# Reading a nanobody interface on Muscle-specific 20, one replacement at a time

Target, Muscle-specific 20 from Malacalcyonacea (possibly one domain of it): MAVENAEWEQTAREWIETVGGFKLGSDSLQHELKNGIALCNFINALQPGSVQKVSKLPGPFNQMENIKAFLDAVEKYGLAKEDTFVTVDLFEGRNMKQVIRTIYAIGRKAQEKNAPYPPLGPRESKENRRDFTKEQLEAGKHVVAMRF

Starting nanobody, numbered straight through from its first residue: QVQLVESGGGLVQAGGSLRLSCAASGRTSSTKAIGWFRQAPGKEREFVAAIWLPGGSTYYADSVKGRFTISRDNAKNTVYLQMNSLKPEDTAVYYCAAKEKLRGPFTKPKRYDYWGQGTQVTVSS

In silico complex, binder last:
């Protein structure tokens, strides 16, 4: 569980870097994504024009506006609300698991759209009722496909 | 140190077919994708097709979808580009390229680490 969560987070981090064409820093994923800039650049790489203005100004309001712009873009990219997170999940670190789930859901959507980037591998967990819920599946392959 | 050698180019009439080969040698274990690009005289090198080697996913430029197919033969360490229904606008030097780095899209030449010397394809009307 703890090792799987670390790999799960690292895989999502690497995929964001892969698609966006940039490197995140060495802090936690929450800290590296908190200002919304990387996420906006990431979704713009997948679908240009998705976020037209990304603020680089400091301060919670500007950073939360970036996150909101990202979430709006993700919905337009085709994600359902249940597959997304809310701003405070990321900004205050309240639910980073949901943030990471959103990244994986974007990965599935990108594969459906045949986006020209390395695919994000499917995620599998034995703690899901093993392929019986809508939030399943893809096997330890999530690790193999993203080992780059 | 990956070396790529293209072959299979030539002169063909419109409507015809050619199969290009990209033979890879050297330390190929780090290669994640093979792409095909083409360059017509006076134009920039443009993306044609790519294959993501770990999963076998394929990607095509809109101008070639339905006509070209990329595939691979792992036993021969070779990637193929089957080109059907060829048109004069397909005339170009075709290059294969190997991508070791993950970052960036399959469609950008600058994201590829090793390149072949190219093979000429000429489609006459």
């Amino acid at each position: 569980m703890a090792v799987e969560n670390a790999e799960w987070e690292q895989t999502a981090r690497e995929w964001i870097e892969t698609v966006g064409g940039f490197k995140l820093g060495s802090d936690s994923l929450q800290h590296e994504l908190k200002n919304g800039i990387a996420l906006c650049n990431f979704i713009n790489a997948l679908q240009p024009g998705s976020v037209q203005k990304v603020s680089k100004l400091p301060g919670p309001f500007n950073q939360m506006e970036n996150i909101k712009a990202f979430l709006d873009a993700v919905e337009k990219y085709g994600l359902a609300k249940e597959d997304t997170f809310v701003t405070v999940d990321l900004f205050e670190g309240r639910n980073m698991k949901q943030v990471i789930r959103t990244i994986y859901a974007i990965g599935r959507k990108a594969q459906e759209k045949n986006a020209p980037y390395p695919p994000l591998g499917p995620r599998e967990s034995k703690e899901n009722r093993r392929d019986f819920t809508k939030e399943q599946l893809e096997a330890g392959k999530h690790v193999v496909a993203m080992r780059f | 140190q990956v070396q790529l050698v293209e072959s299979g180019g030539g002169l063909v009439q419109a409507g015809g077919s050619l199969r290009l080969s990209c033979a890879a040698s050297g330390r190929t274990s780090s290669t994640k994708a093979i792409g095909w690009f083409r360059q017509a005289p006076g134009k920039e090198r443009e993306f044609v097709a790519a294959i993501w080697l770990p999963g076998g996913s394929t990607y095509y430029a809109d101008s070639v979808k339905g006509r070209f197919t990329i595939s691979r033969d792992n036993a021969k360490n070779t990637v193929y580009l089957q080109m059907n229904s060829l048109k004069p606008e397909d005339t170009a030097v075709y290059y294969c390229a190997a991508k070791e780095k993950l970052r960036g899209p399959f469609t950008k030449p600058k994201r590829y680490d090793y390149w072949g010397q190219g093979t000429q394809v000429t489609v006459s009307s």

Nothing here was tested at the bench: the structures are computed, and each effect was called from how a structure prediction model rated the interface.

## CDR2 and CDR3 against the proline-rich loop

The first mutant was serine 57 to tryptophan, in CDR2. In the parent, which was the starting design, Ser57 had no steady contact with the target. Variant serine 57 to tryptophan: predicted target affinity versus the parent, much lower. The model could not settle on how this binder would sit, so there were no new contacts to read. A bulky aromatic in place of a small polar residue may simply not have been accommodated in this parent, but the contacts don't show it. The starting design stayed the parent.

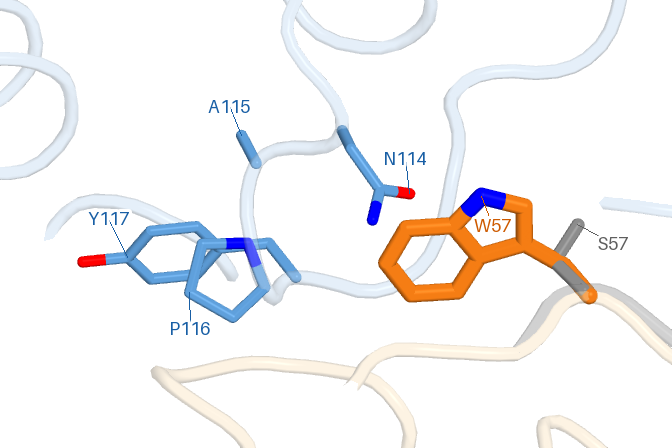
Serine 57 to tryptophan, laid onto the earlier design's pose, with the old side chain in gray, the new one in orange and target residues Asn114, Ala115, Pro116 and Tyr117 in blue. In every panel, a dashed line is a polar contact in that particular model; only those that persist from model to model count as bonds in the text.

Next came leucine 102 to asparagine, in CDR3. Leu102 made only slight contact with target Thr18 and Pro118. With asparagine at 102, the binder was expected to bind much less tightly. Again no dependable placement came out. The old contact was so slight that losing it hardly accounts for a drop this large, so I'd leave this one unexplained. The parent was unchanged.

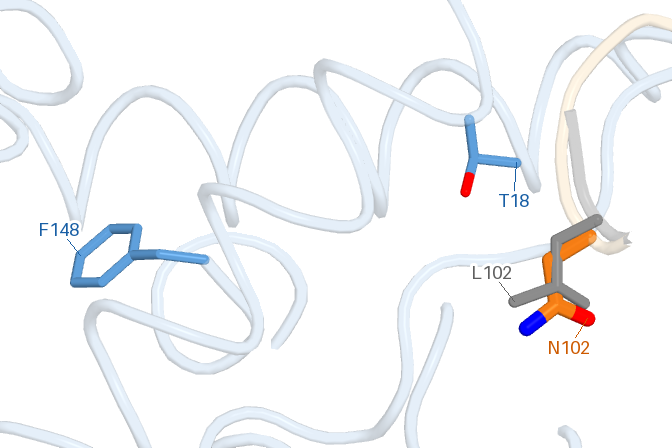
Leucine 102 to asparagine, with target residues Thr18 and Phe148.

The third mutant carried tryptophan 52 to aspartate, in CDR2. Trp52 lay against target Pro118 and Pro119. Tagged tryptophan 52 to aspartate, the binder was predicted to bind the target far less readily. The predicted arrangement was too uncertain to give contacts for Asp52. A likely reason is that a small, charged side chain could not replace the broad nonpolar surface that tryptophan offered the two prolines. The replacement was dropped.

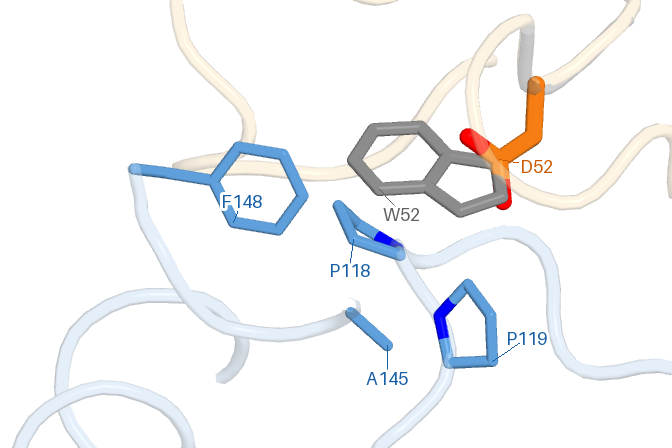
Tryptophan 52 to aspartate, laid onto the earlier design's pose, with target residues Pro118, Pro119, Ala145 and Phe148.

Then phenylalanine 106 to leucine, in CDR3. Phe106 shared a backbone-to-backbone hydrogen bond with target Pro116, and its side chain covered Pro116, Tyr117 and Pro118. As long as leucine sat at 106 in this parent, the binder was predicted to underperform it by a wide margin. The model gave no trustworthy pose. Leucine is nonpolar too, but it has no aromatic ring, and in this setting that may have left the loop poorly covered. The parent kept its phenylalanine.

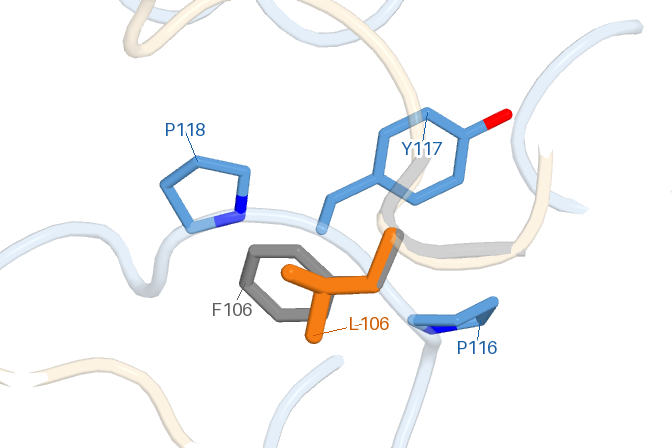
Phenylalanine 106 to leucine, laid onto the earlier design's pose, with target residues Pro116, Tyr117 and Pro118.

The same position was then tried as phenylalanine 106 to valine, with the same contacts at stake: the backbone pairing with target Pro116 and the packing across Pro116, Tyr117 and Pro118. Introducing valine was predicted to cut the binder's affinity for the target sharply. As with leucine, the binding mode was left unresolved. Valine is smaller still, so a shortage of nonpolar surface is a reasonable guess here as well. The starting design remained the parent.

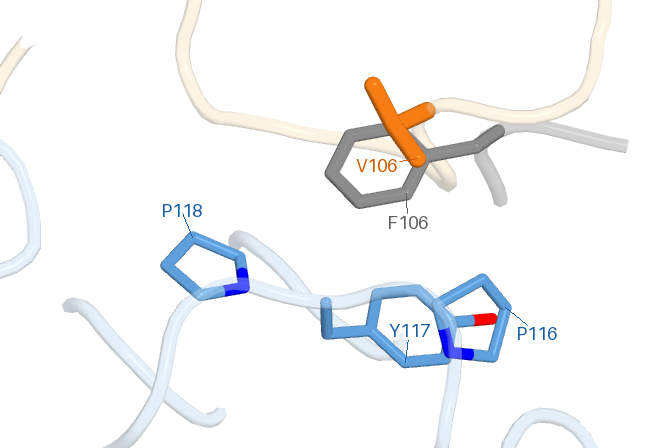
Phenylalanine 106 to valine, with target residues Pro116, Tyr117 and Pro118.

## CDR2 and CDR3 together, from Glu17 to Pro119

The next mutant combined three replacements: serine 57 to tryptophan, leucine 102 to asparagine and arginine 103 to leucine. In the parent, Ser57 had no steady contact, Leu102 only grazed target Thr18 and Pro118, and Arg103 lay along target Glu17, Thr18, Gly21 and Lys23. Variant with all three: predicted target affinity versus the parent, higher.

The binder shifted on the target. Trp57 now covered target Pro116, Tyr117, Pro118 and Pro119. Asn102 packed against Thr18 and hydrogen-bonded to it through both backbone and side chain. Leu103 kept Glu17, Gly21 and Lys23 but not Thr18. Elsewhere, the Tyr59 side chain gained a hydrogen bond to the backbone of target Asn114, while Trp52 let go of Pro119 and Phe106 no longer packed on Pro116 or Tyr117. An aromatic at 57 suits a surface rich in proline, which may be part of the gain. Still, the first two replacements had each failed alone and the third was never tried alone, so the credit can't be divided. All three were carried forward into a new parent.

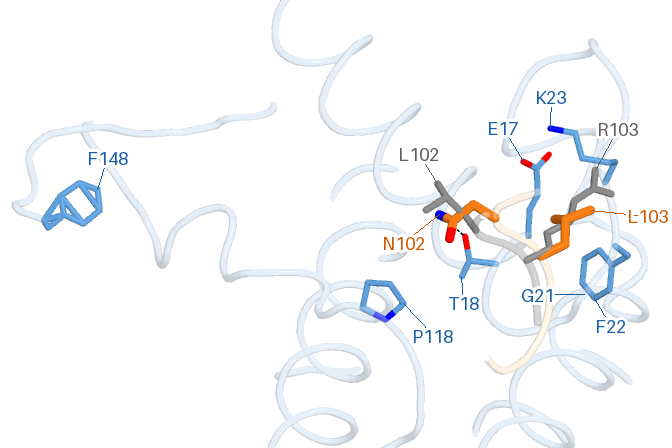
Arginine 103 to leucine and leucine 102 to asparagine, with target residues Glu17, Thr18, Gly21, Phe22, Lys23, Pro118 and Phe148.

On that parent, another triple was tried: tyrosine 59 to serine in CDR2, with glycine 104 to asparagine and phenylalanine 106 to tyrosine in CDR3. Tyr59 hydrogen-bonded to the backbone of target Asn114 and packed on Asn114, Ala115 and Pro116. Gly104 paired backbone to backbone with target Thr18. Phe106 did the same with Pro116 and packed on Pro118. With these three replacements, the binder was expected to bind much less tightly. No reliable pose emerged. Serine is too small to cover what Tyr59 had covered, which may have mattered, but nothing here separates the three. None was kept.

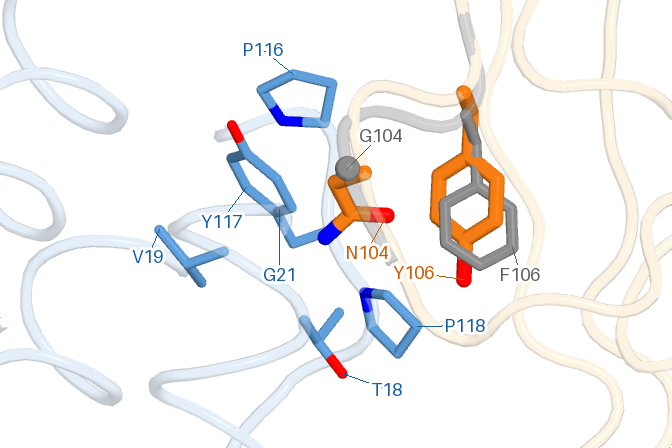
Glycine 104 to asparagine and phenylalanine 106 to tyrosine, laid onto the earlier design's pose, with target residues Thr18, Val19, Gly21, Pro116, Tyr117 and Pro118.

Phenylalanine 106 to leucine was then tried on the new parent, where Phe106 held its backbone hydrogen bond with target Pro116 and packed on Pro118. Tagged phenylalanine 106 to leucine, the binder was now predicted to bind the target more readily. Leu106 kept the backbone hydrogen bond but showed no side-chain packing of its own. The pose moved, Pro105 and Thr107 of the binder came to rest on target Pro116, and Trp57 gave up its contact there. Perhaps the smaller side chain made room for its neighbors. The same swap had failed in the starting design, so its value seems to depend on what surrounds it. Leu106 joined the parent.

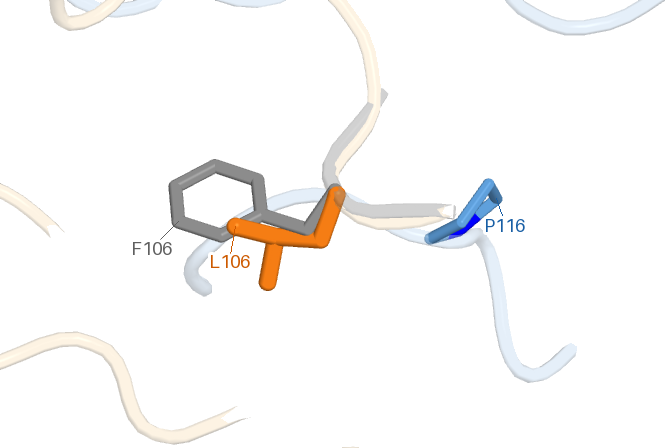
Phenylalanine 106 to leucine, with the old binder laid onto the new pose and target residue Pro116.

Tryptophan 52 to aspartate came up again, on this newer parent. Trp52 now packed on target Pro118 alone. As long as aspartate was at 52, the binder was predicted to fall far behind the parent. Once more the model reached no firm placement. The earlier inference still fits: a short acidic side chain is a poor stand-in for an aromatic one beside a proline. Trp52 stayed.

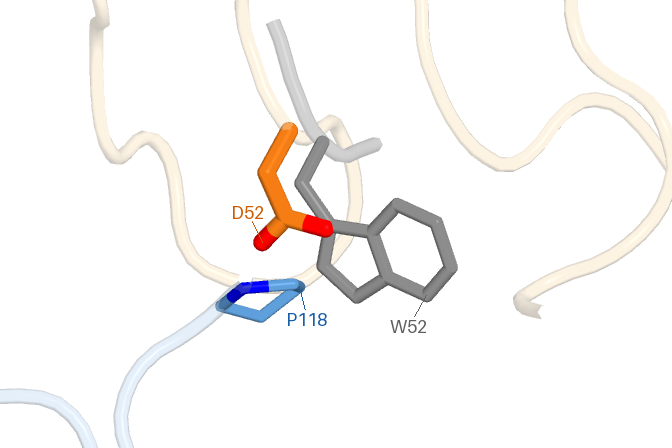
Tryptophan 52 to aspartate in the newer parent, with target residue Pro118.

The next mutant changed three positions at once: tryptophan 57 to asparagine, asparagine 102 to leucine and leucine 103 to arginine. The last two restored the starting residues. In the parent, Trp57 covered target Tyr117, Pro118 and Pro119, the backbone of Asn102 hydrogen-bonded to Thr18, and Leu103 packed on Glu17, Gly21, Phe22 and Lys23. Introducing the three was predicted to lower the binder's affinity for the target greatly.

Asn57 only grazed Pro119, Leu102 packed on Thr18, and Arg103 touched Thr18, Gly21 and Lys23. Tyr59 lost its hydrogen bond to Asn114 and Pro105 lost Pro116, although Trp52 picked up Pro119 and Leu106 reached Tyr117 and Pro118. Arg103 sat close to Lys23, and two positive charges repel, which probably didn't help. The share of each replacement is unknown, and the parent was unchanged.

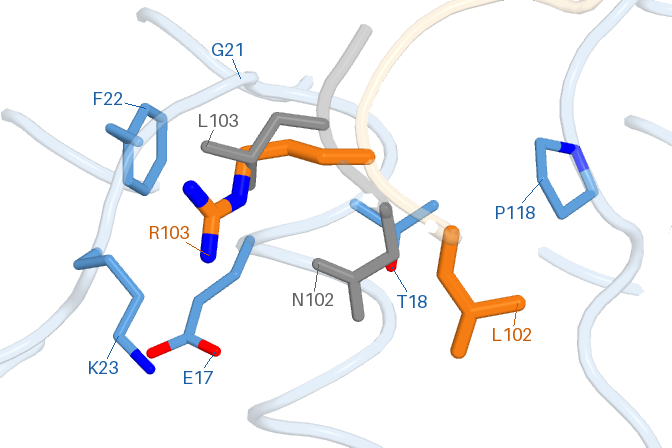
Leucine 103 to arginine and asparagine 102 to leucine, with target residues Glu17, Thr18, Gly21, Phe22, Lys23 and Pro118.

## CDR3 residues 102 and 103 beside Glu17 to Lys23

Leucine 103 to glutamine was a single replacement at the spot where Leu103 packed on target Glu17, Gly21, Phe22 and Lys23. Variant leucine 103 to glutamine: predicted target affinity versus the parent, much lower. Gln103 packed only on Gly21, and the backbone hydrogen bond from Asn102 to Thr18 disappeared as the pose shifted. Glutamine is similar in size but polar, so it was probably a weaker match for a contact built on nonpolar surface. Leu103 was retained.

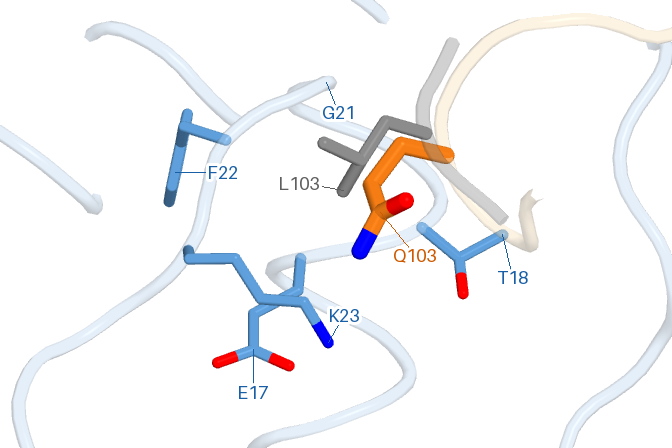
Leucine 103 to glutamine, with target residues Glu17, Thr18, Gly21, Phe22 and Lys23.

Leucine 103 to phenylalanine put an aromatic against the same four target residues. With phenylalanine at 103, the binder was expected to bind much less tightly. Phe103 held on to Gly21 and Lys23 but lost Glu17 and Phe22, and the binder shifted. Being nonpolar was evidently not enough in the model, and the larger ring may have been too big for the space leucine filled. The parent stood.

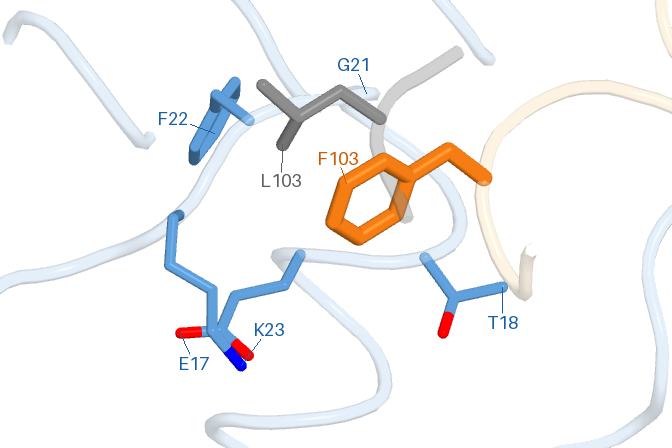
Leucine 103 to phenylalanine, with target residues Glu17, Thr18, Gly21, Phe22 and Lys23.

At the neighboring position, asparagine 102 to phenylalanine replaced a residue whose backbone hydrogen-bonded to target Thr18. Tagged asparagine 102 to phenylalanine, the binder was predicted to bind the target far less readily. Phe102 merely brushed Thr18, and the hydrogen bond was gone. The bulk of the ring may have pushed this stretch of CDR3 away from Thr18. Asn102 stayed in the parent.

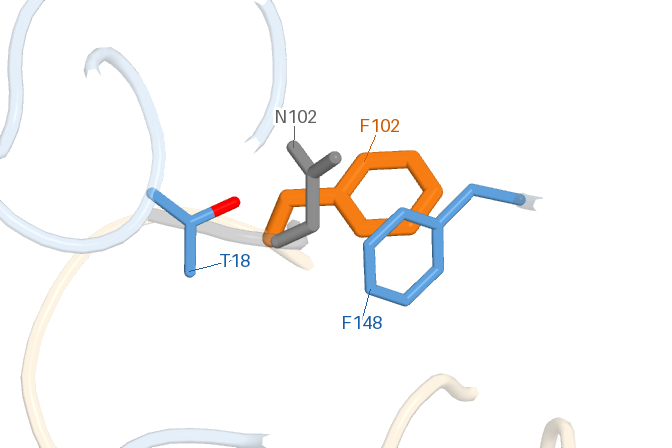
Asparagine 102 to phenylalanine, with target residues Thr18 and Phe148.

## CDR2 position 55, and a return to CDR3

Glycine 55 to serine was a small change in CDR2, where Gly55 had only a faint contact with target Val143. As long as serine was at 55, the binder was predicted to outbind the parent. Ser55 itself made no steady contact, though the pose shifted. The contacts offer no explanation for the gain. Ser55 was carried forward.

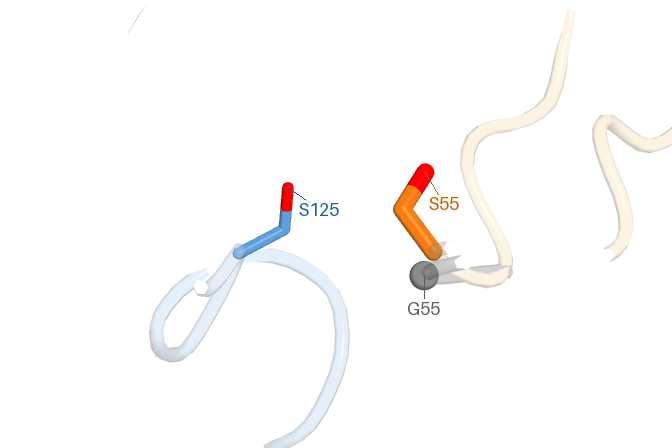
Glycine 55 to serine, with the old binder laid onto the new pose and target residue Ser125.

In this parent, leucine 103 to glutamate replaced a side chain packed on target Glu17, Gly21 and Lys23. Introducing glutamate was predicted to reduce the binder's affinity for the target severely. Glu103 kept only Gly21, and the Asn102 backbone hydrogen bond to Thr18 was lost again. A charged side chain probably could not supply the nonpolar contact that leucine had made. The parent kept Leu103.

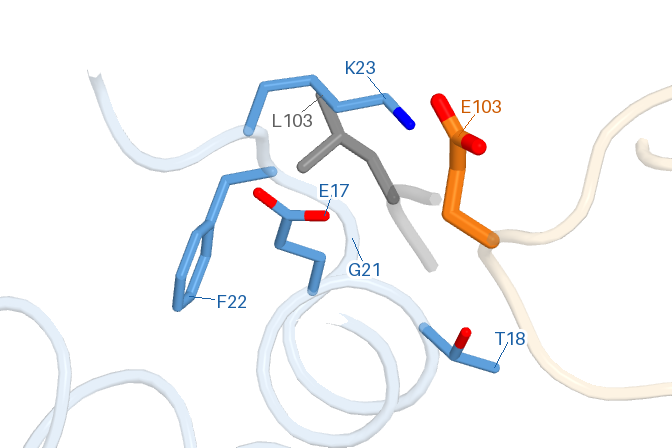
Leucine 103 to glutamate, with target residues Glu17, Thr18, Gly21, Phe22 and Lys23.

Another triple joined isoleucine 34 to methionine in CDR1, tryptophan 52 to aspartate in CDR2 and glutamate 100 to isoleucine in CDR3. Ile34 and Glu100 had no steady target contact, while Trp52 packed on target Pro118. Variant with all three: predicted target affinity versus the parent, similar. Met34 and Ile100 still made no steady contact, Asp52 remained against Pro118, and Leu106 gained packing there too. Aspartate at 52 had looked very poor alone in two earlier parents, and the contacts don't reveal what offset it here. With no clear gain, the parent stayed as it was.

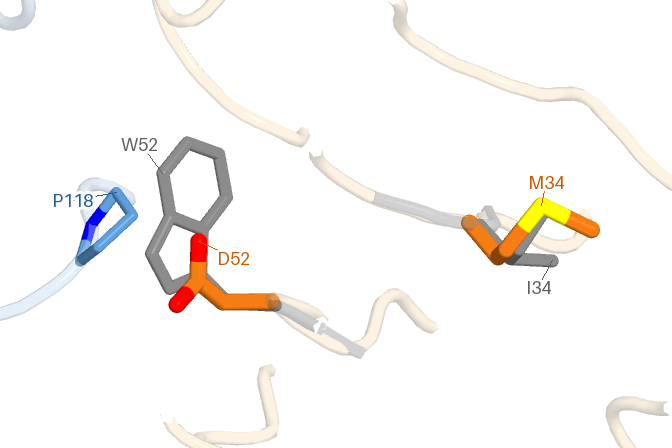
Tryptophan 52 to aspartate and isoleucine 34 to methionine, with the old binder laid onto the new pose and target residue Pro118.

## Both loops against Asn114 to Pro116

Leucine 106 to threonine tested the CDR3 residue that paired backbone to backbone with target Pro116. With threonine at 106, the binder was expected to bind much less tightly. Thr106 barely made contact with Pro116, the backbone hydrogen bond was missing, and Tyr59 no longer packed on Asn114. Threonine is smaller and more polar, which may have suited this nonpolar neighborhood less well. Leu106 was kept.

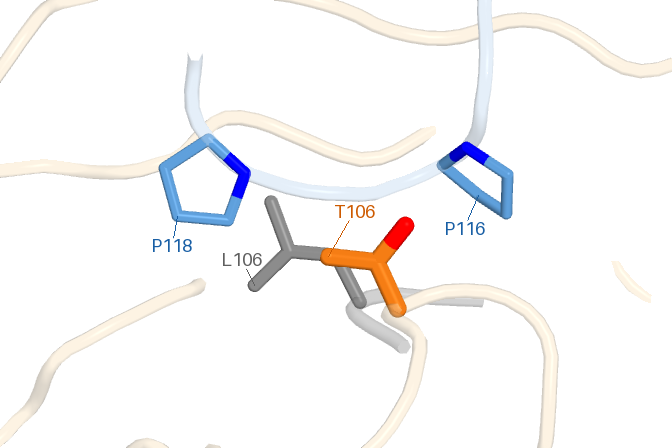
Leucine 106 to threonine, with target residues Pro116 and Pro118.

Finally, tyrosine 59 to arginine changed the CDR2 residue whose side chain hydrogen-bonded to the backbone of target Asn114 and packed on Asn114, Ala115 and Pro116. Tagged tyrosine 59 to arginine, the binder was predicted to bind the target far less readily. Arg59 actually made more hydrogen bonds, to the backbone of Asn114 and Ala115 and to the Asn114 side chain, but it packed only on Pro116. The extra polar contacts apparently didn't make up for the lost aromatic packing. Tyr59 stayed.

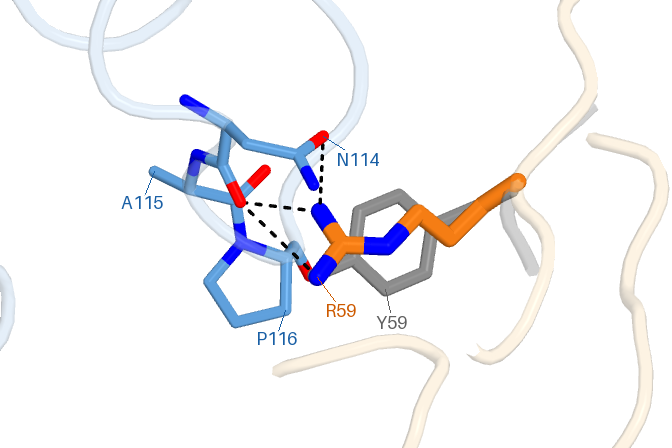
Tyrosine 59 to arginine, with target residues Asn114, Ala115 and Pro116.

## The whole interface

The best design overall was therefore the parent carrying Ser55, Trp57, Asn102, Leu103 and Leu106. It was predicted to bind far better than the starting nanobody, with a confidently modelled interface.

Final design: QVQLVESGGGLVQAGGSLRLSCAASGRTSSTKAIGWFRQAPGKEREFVAAIWLPSGWTYYADSVKGRFTISRDNAKNTVYLQMNSLKPEDTAVYYCAAKEKNLGPLTKPKRYDYWGQGTQVTVSS

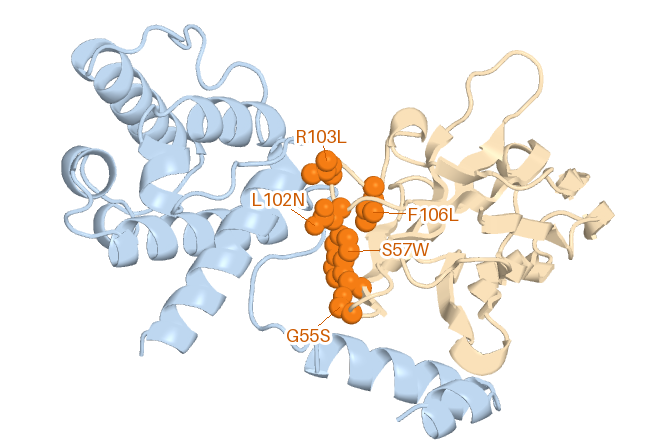
The whole final complex, with the target in pale blue, the binder in pale orange and the side chains that differ from the start as orange spheres.

## What this target wants from a binder

The predictions favor aromatic side chains in CDR2 facing the target's Asn114 to Pro119 loop. Tyr59 is the clearest case: it combines packing with a hydrogen bond, and arginine lost badly despite making more hydrogen bonds. Trp57 covers Tyr117, Pro118 and Pro119, but it helped only alongside the changes at 102 and 103. Trp52 is worth keeping by default, since aspartate alone failed twice, though one combination tolerated it. Ser55 was favored over glycine for reasons the contacts don't show.

In CDR3, position 103 wants leucine, a mid-sized nonpolar residue against Glu17, Gly21 and Lys23. Glutamine, glutamate and phenylalanine each failed there alone, and arginine failed in a group, so avoid polar, charged or oversized side chains. Position 102 favors asparagine in the final setting, where its backbone bonds to Thr18. Phenylalanine was poor there, and asparagine itself failed alone in the starting design.

At 106, leucine is favored now that its surroundings have changed, and threonine is not. Its backbone pairing with Pro116 is worth protecting, as is Gly104's with Thr18, although the one replacement tried at 104 came in a group. The broader lesson is that context counts: leucine at 106 lost in one parent and gained in another, so a rejected replacement can merit a second look once its neighbors change.